# A nanobody against a Streptomyces helicase associated domain

The target is a helicase associated domain-containing protein from Streptomyces erythrochromogenes.

Target sequence: MNGRKRHLPRPPGETPAERRAALWDRNLGIAARYAAEHGHLHVPTGCIAEGLRLDAWLYRQRRAWRNGQLTPRQQAALTELGVAVEAPSASMQVPAAGDPG

Starting nanobody, numbered sequentially like the target: EVQLVESGGGLVQAGGSLRLSCAASGSIFSTSDVGWYRQAPGKQRVVVASISSGGRTIYSNSVKGRFTISRDNAKNTVYLQMNSLKPEDTAVYYCWLETTSVIVYWGQGTQVTVSS

In silico complex, binder last:
Amino acid sequence: MNGRKRHLPRPPGETPAERRAALWDRNLGIAARYAAEHGHLHVPTGCIAEGLRLDAWLYRQRRAWRNGQLTPRQQAALTELGVAVEAPSASMQVPAAGDPG
Amino acid sequence: EVQLVESGGGLVQAGGSLRLSCAASGSIFSTSDVGWYRQAPGKQRVVVASISSGGRTIYSNSVKGRFTISRDNAKNTVYLQMNSLKPEDTAVYYCWLETTSVIVYWGQGTQVTVSS
């Protein structure tokens, strides 16, 4: 009966943005391990890897990328894994400094 | 507040080389991830290269083997050595910096034009 996993105190000063970035990095790791095992990231619909709906997560990343919601670090990481993103319309805006998550 | 200033852009013939520099103000450079994007006319801003605070590098497939990213923490500067330049490399190049607080800063950009 553990609605919480291990009880680890949050690091002092961690913001919600820092927590979201850490969770994002964990999920990227799952995608990277899948890519290493299968040689690609053409994930079938409904695929669960390490407890993550990896198909849904990758879909959300491609959408977030098109909408300017990924940081440059996150886009570089997905690029390394071979995630393809179709070019958006010519009206896509470049994120301003300090892009909120 | 961090400011990023790019330099080193210009006009170069295909096959040539350029070295871009991006100097960061303040004291947080050495703990930050930094990198380069580019934006060609009519296209979205896309990844070129990044280097983590620990020195791990990432390159887009289109530049791998031709471009080298490096950093000098003593000078608060990230560099992009661009060799074997192609007309397809023509773009405004932007440096970026992401702090440990997940705050992103962008430079104003420097134009690189590669003529055939």

All structures and binding effects described here are predicted by computation, and none has been measured.

## CDR3, CDR2 and the target's helices

For this binder, E98Y/V102I is predicted to hinder binding severely. In the starting design, our first template, Glu98 of CDR3 hydrogen-bonds to the target's Thr71 and forms a salt bridge with its Arg73, while Val102 rests against target Glu18 and Ala21. The candidate has no reliable pose. Tyrosine cannot make that salt bridge, a plausible cause, though the larger isoleucine may contribute.

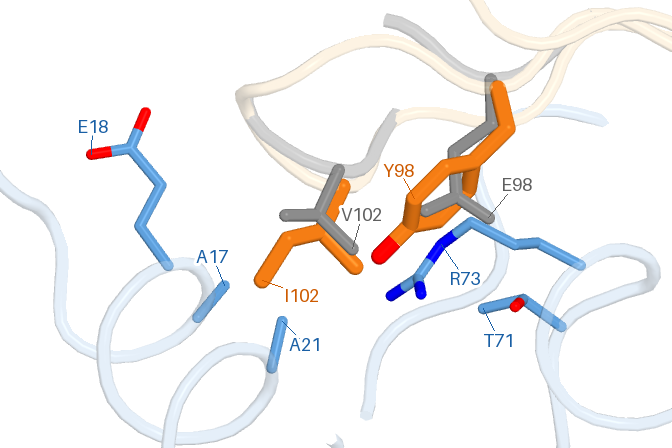
E98Y/V102I overlaid on the template's pose near Ala17, Glu18, Ala21, Thr71 and Arg73, with old side chains gray, new ones orange and target residues blue. Throughout, dashed lines are the polar contacts of just the one model drawn; the text counts only contacts that most of the models share.

Carrying R56H/T100R, the binder is predicted to bind better than the template. In CDR2, Arg56's salt bridge to target Glu80 becomes a hydrogen bond from histidine, and CDR3 position 100 only grazes target Glu18 either way. The binder's Asp33 also gains a salt bridge to target Arg73. Neither replacement can be credited separately, and the pair becomes the template.

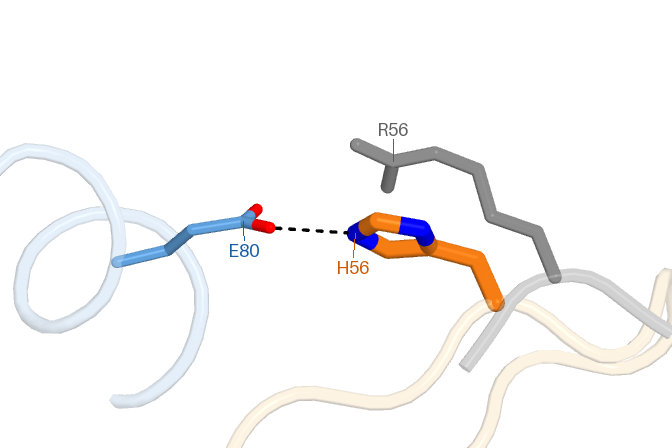
R56H beside target Glu80.

It would seem that I58R/S101Y leaves predicted affinity far lower. The template's Ile58 packs against target Ala76 and Glu80, and its Ser101 hydrogen-bonds to target Glu18. With no dependable pose, I can only suggest that arginine suits the alanine surface poorly, or that tyrosine is too large to take over the serine's bond.

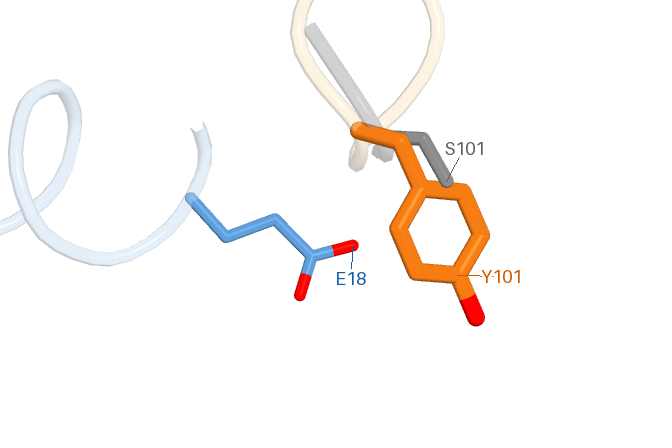
S101Y overlaid on the template's pose near target Glu18.

The V102A/I103K mutant is expected to bind much less avidly than the template. Val102 covers the target's Ala17, Glu18 and Ala21, whereas Ile103 makes no lasting contact. The candidate finds no convincing placement. Alanine probably covers too little of that helix, although the lysine arrives with it.

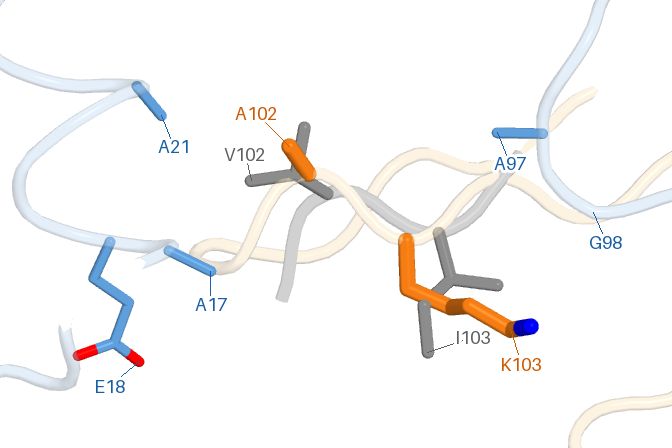
V102A/I103K near target Ala17, Glu18 and Ala21.

The computed effect of V104M on binding is strongly negative. Val104 of CDR3 sits against target Thr71 and Pro72, and with methionine there the complex cannot be placed reliably. Since this is a lone replacement, I infer that the site prefers a compact, branched side chain to a long, flexible one.

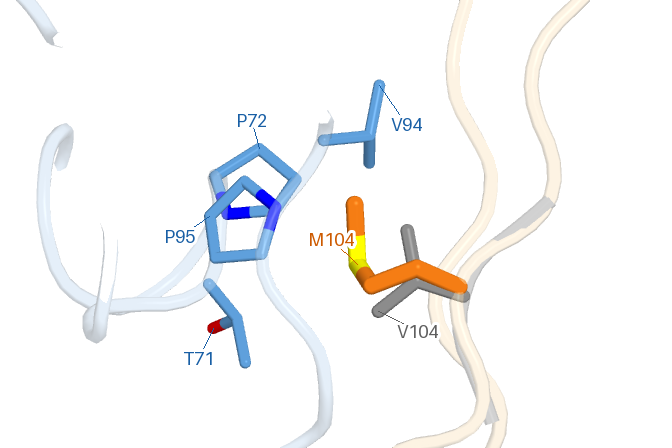
V104M overlaid on the template's pose near target Thr71, Pro72, Val94 and Pro95.

## Around the target's Ala76 and Arg73

For this binder, Y59Q is binding-neutral in the prediction. Neither tyrosine nor glutamine at this CDR2 position keeps contact with the target, which fits the indifference. The template keeps Tyr59.

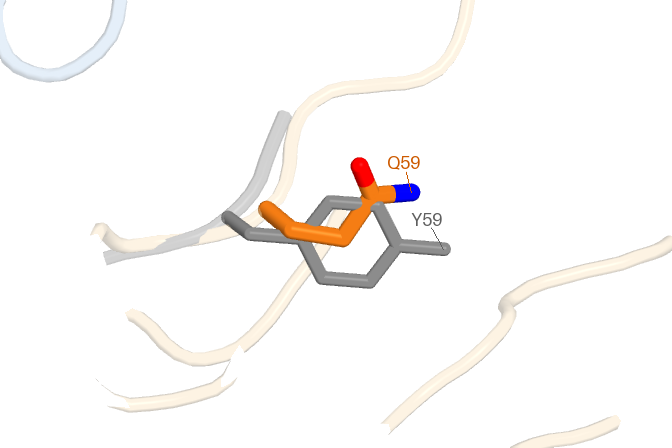
Y59Q, with no target residue near enough to draw.

Carrying S50G, the binder is modelled as binding far worse than the template. Ser50 only brushes target Ala76, so its contacts do not explain why the pose becomes uncertain. Glycine may loosen the strand leading into CDR2.

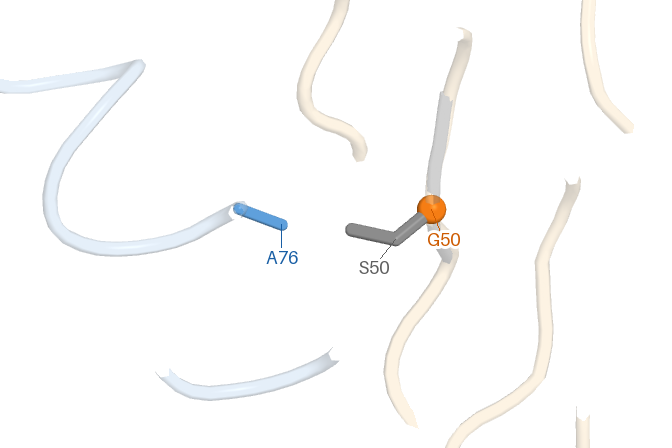
S50G overlaid on the template's pose beside target Ala76.

It would seem that W96R/E98K leaves computed affinity much lower. The binder's Trp96 lies on target Pro72 and Arg73, and its Glu98 pairs with that arginine. The candidate, which has no trustworthy pose, trades an aromatic surface and an acid for two positive charges. Repulsion from Arg73 is a likely reason, but the two replacements cannot be separated.

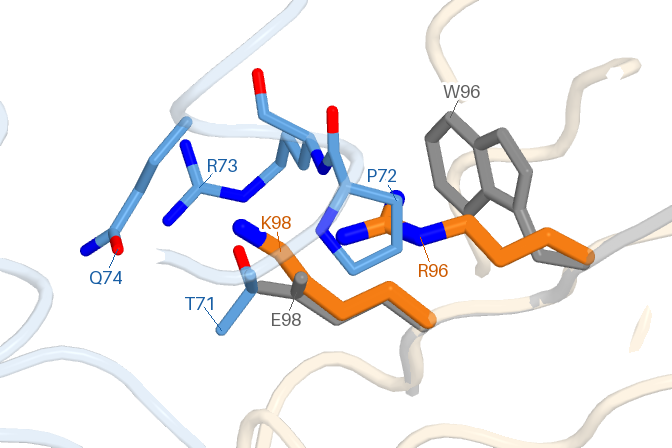
W96R/E98K overlaid on the template's pose near target Thr71, Pro72, Arg73 and Gln74.

## CDR1 and the tip of CDR3

The T31I/V102P mutant is predicted to bind less avidly than the template. Position 31 in CDR1 has no persistent contact before or after. The pose shifts, and Pro102 reaches only target Ala17, where valine also reached Glu18 and Ala21. The binder's Ser101 loses its hydrogen bond to Glu18, while its Glu98 gains one to the backbone of target Arg73. The reduced hold on the Ala17 helix may matter, but I cannot assign it to either replacement.

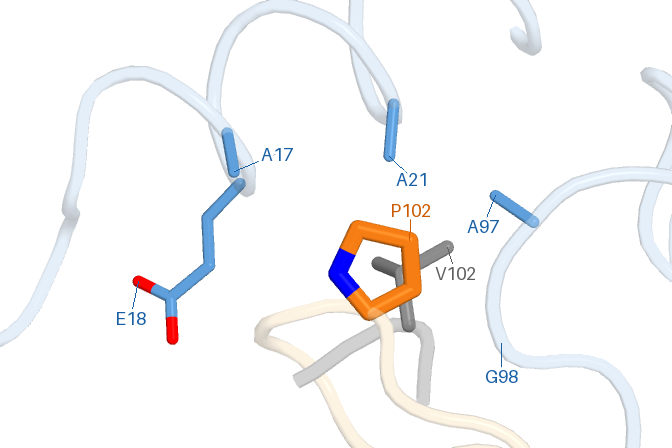
V102P near target Ala17, Glu18 and Ala21.

The predicted effect of D33T/I103K on binding is positive. Thr33 in CDR1 still packs on target Arg73 but lacks the aspartate's salt bridge, and Lys103, like the isoleucine, makes no stable contact. The hydrogen bonds from binder His56 to target Glu80 and from binder Ser101 to target Glu18 also disappear, so the contacts do not account for the gain. Both replacements enter the template. Lysine's acceptance here points toward V102A as the trouble in the earlier pair.

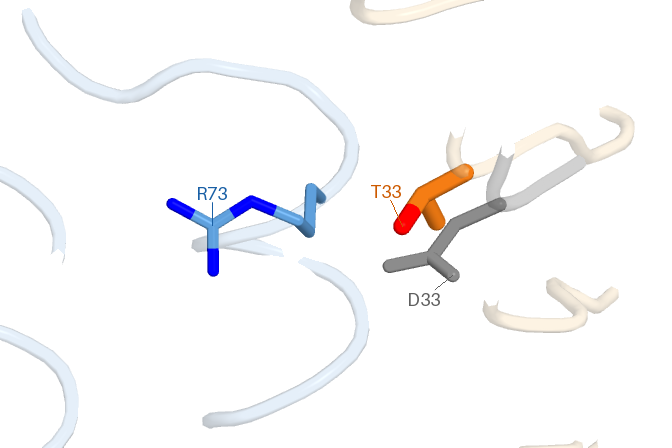
D33T beside target Arg73.

For this binder, R100T/S101R is computed to be about binding-neutral. Position 100 still just skims target Glu18, but Arg101 packs against that glutamate and forms a salt bridge, where serine had scarcely touched it. The pose shifts, with binder His56 regaining its bond to target Glu80 and binder Val102 reaching target Ala21. These added contacts bring no clear benefit, and the template stands.

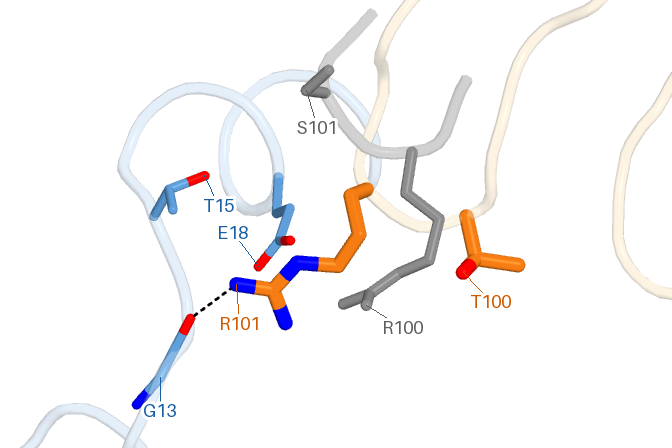
R100T/S101R near target Gly13, Thr15 and Glu18.

Carrying S50T/I58F, the binder is expected to bind much worse than the template. Ser50 lies at the edge of target Ala76, and Ile58 spans target Ala76, Ala77 and Glu80. Both side chains grow, and no credible pose emerges. Crowding against the helix is possible, though Ser50 also fared badly when made smaller, so its particular shape may count.

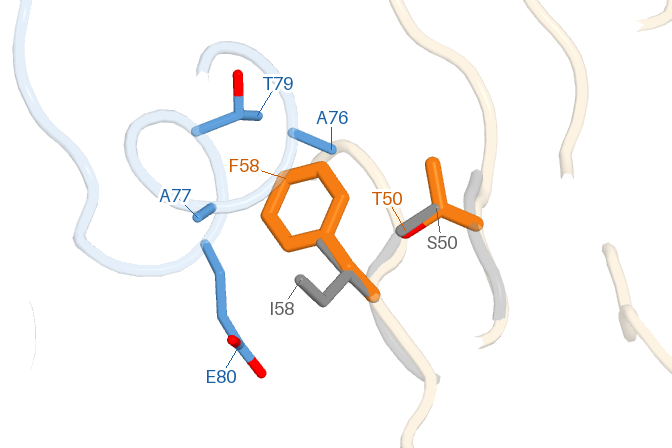
S50T/I58F overlaid on the template's pose near target Ala76, Ala77, Thr79 and Glu80.

It would seem that V102P, now alone, leaves predicted affinity higher. In this template Val102 packs only on target Ala17, and proline reaches Ala21 too. Elsewhere, the framework's Gln44 packs on target Met92 and hydrogen-bonds to its backbone, and binder His56 recovers its bond to target Glu80. The ring may suit the two alanines and steady CDR3. The earlier proline candidate included T31I and lacked D33T/I103K, so the benefit apparently depends on context. Pro102 joins the template.

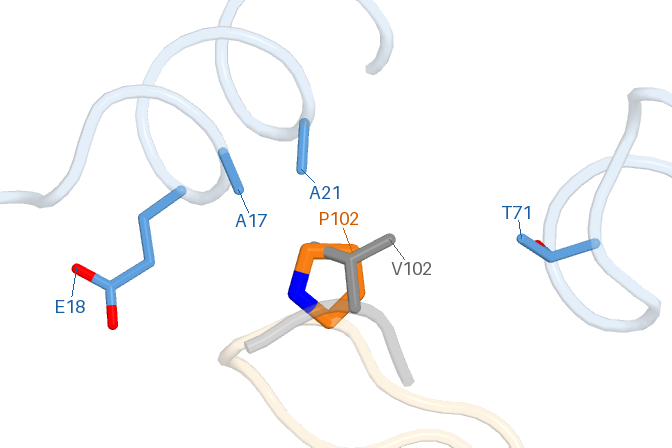
V102P near target Ala17, Glu18, Ala21 and Thr71.

## The surface from the target's Thr71 to Glu80

The I58D mutant should bind far less avidly than the template, according to the prediction. Ile58 packs on target Ala76 and Glu80, while the aspartate version has no secure pose. It probably both loses nonpolar packing and repels Glu80. With the arginine and phenylalanine candidates, this suggests a need for a medium-sized aliphatic residue.

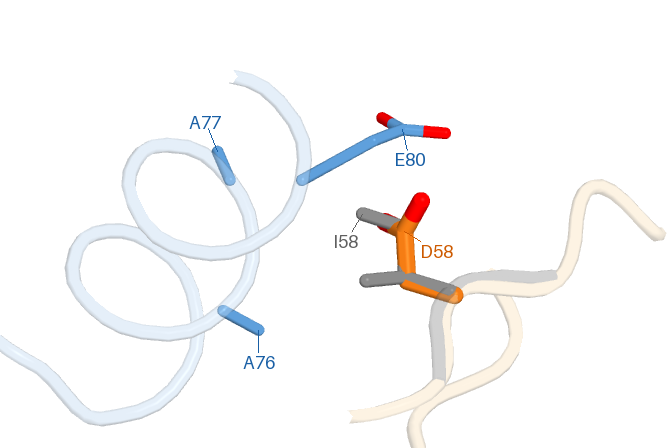
I58D overlaid on the template's pose near target Ala76, Ala77 and Glu80.

The modelled effect of T33E on binding is sharply negative. Thr33 packs on target Arg73, and although glutamate could in principle pair with it, the pose becomes unreliable. Aspartate was accommodated here, so length seems a likelier problem than charge alone.

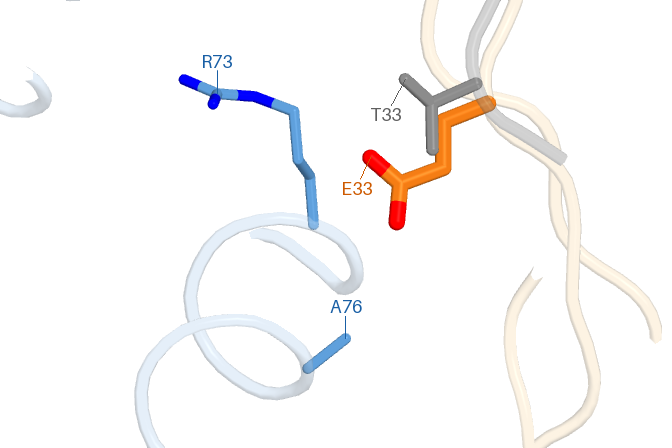
T33E near target Arg73 and Ala76.

For this binder, V104M on the updated template is predicted to hinder binding badly. Val104 still lies against target Thr71 and Pro72, and methionine again yields no well-defined complex. The same result in two backgrounds strengthens the case for a tight fit.

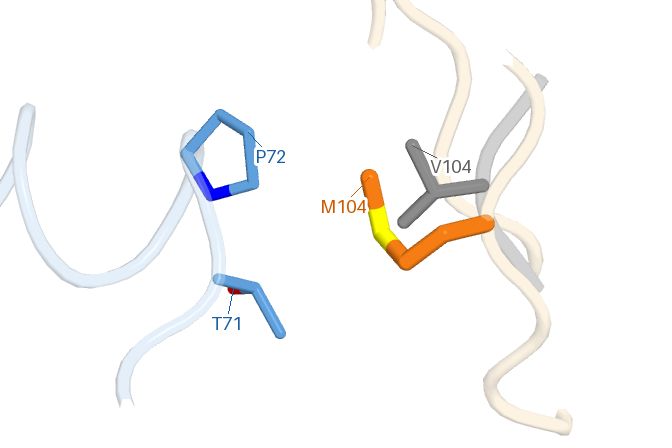
V104M beside target Thr71 and Pro72.

Carrying T57I, the binder is expected to bind much like the template. Either side chain at this CDR2 position makes only glancing contact with target Glu80. Binder Tyr37 loses its packing on target Val94, and binder Gln44 its contacts with target Met92, at no evident cost, which suggests that these contacts are secondary. The template keeps Thr57.

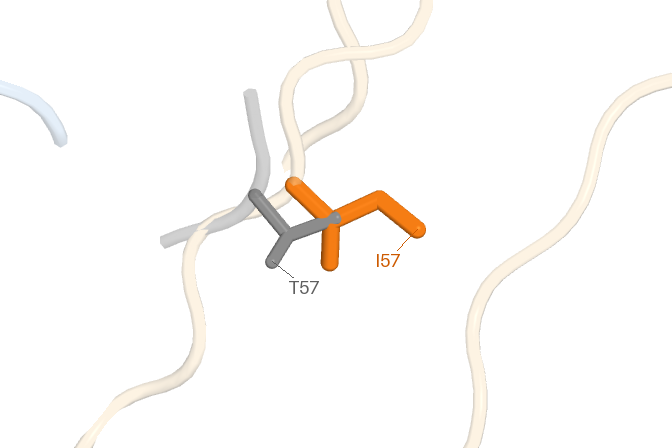
T57I, with no target residue within drawing range.

## The whole interface

The best design carries D33T/R56H/T100R/V102P/I103K. It is predicted to bind far better than the starting nanobody, though its modelled interface is only moderately certain.

Final sequence: EVQLVESGGGLVQAGGSLRLSCAASGSIFSTSTVGWYRQAPGKQRVVVASISSGGHTIYSNSVKGRFTISRDNAKNTVYLQMNSLKPEDTAVYYCWLETRSPKVYWGQGTQVTVSS

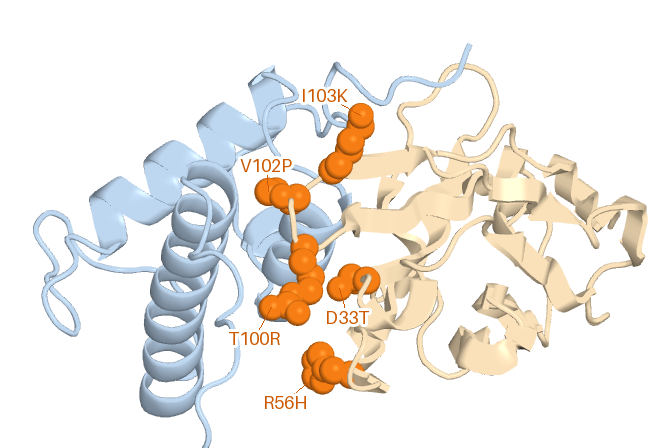
The final complex, with the target pale blue, the binder pale orange and the side chains that differ from the start as orange spheres.

The predictions favor a close fit around the target's Thr71, Pro72 and Arg73. The binder supplies an aromatic Trp96, an acidic Glu98 for the hydrogen bond and salt bridge, a compact Val104 and a short Thr33. Framework Tyr37 and Trp106 also cover target Pro72, and Val47 meets target Gln75 and Ala76, although these three were never varied.

Along the target's Ala76 to Glu80, the favored binder residues are an aliphatic Ile58, a small Ser50 and a hydrogen-bonding His56. Against target Ala17 and Ala21, binder position 102 seems to need a compact nonpolar side chain, with proline preferred in the final background. Binder positions 57, 59, 100 and 103 appear more tolerant.

The predictions argue against longer side chains at binder positions 33 and 104, glycine at 50 and an acid at 58. From paired replacements, and so less firmly, they also discourage a large aromatic or arginine at 58, alanine at 102, and giving up Trp96 or Glu98 opposite the target's Arg73.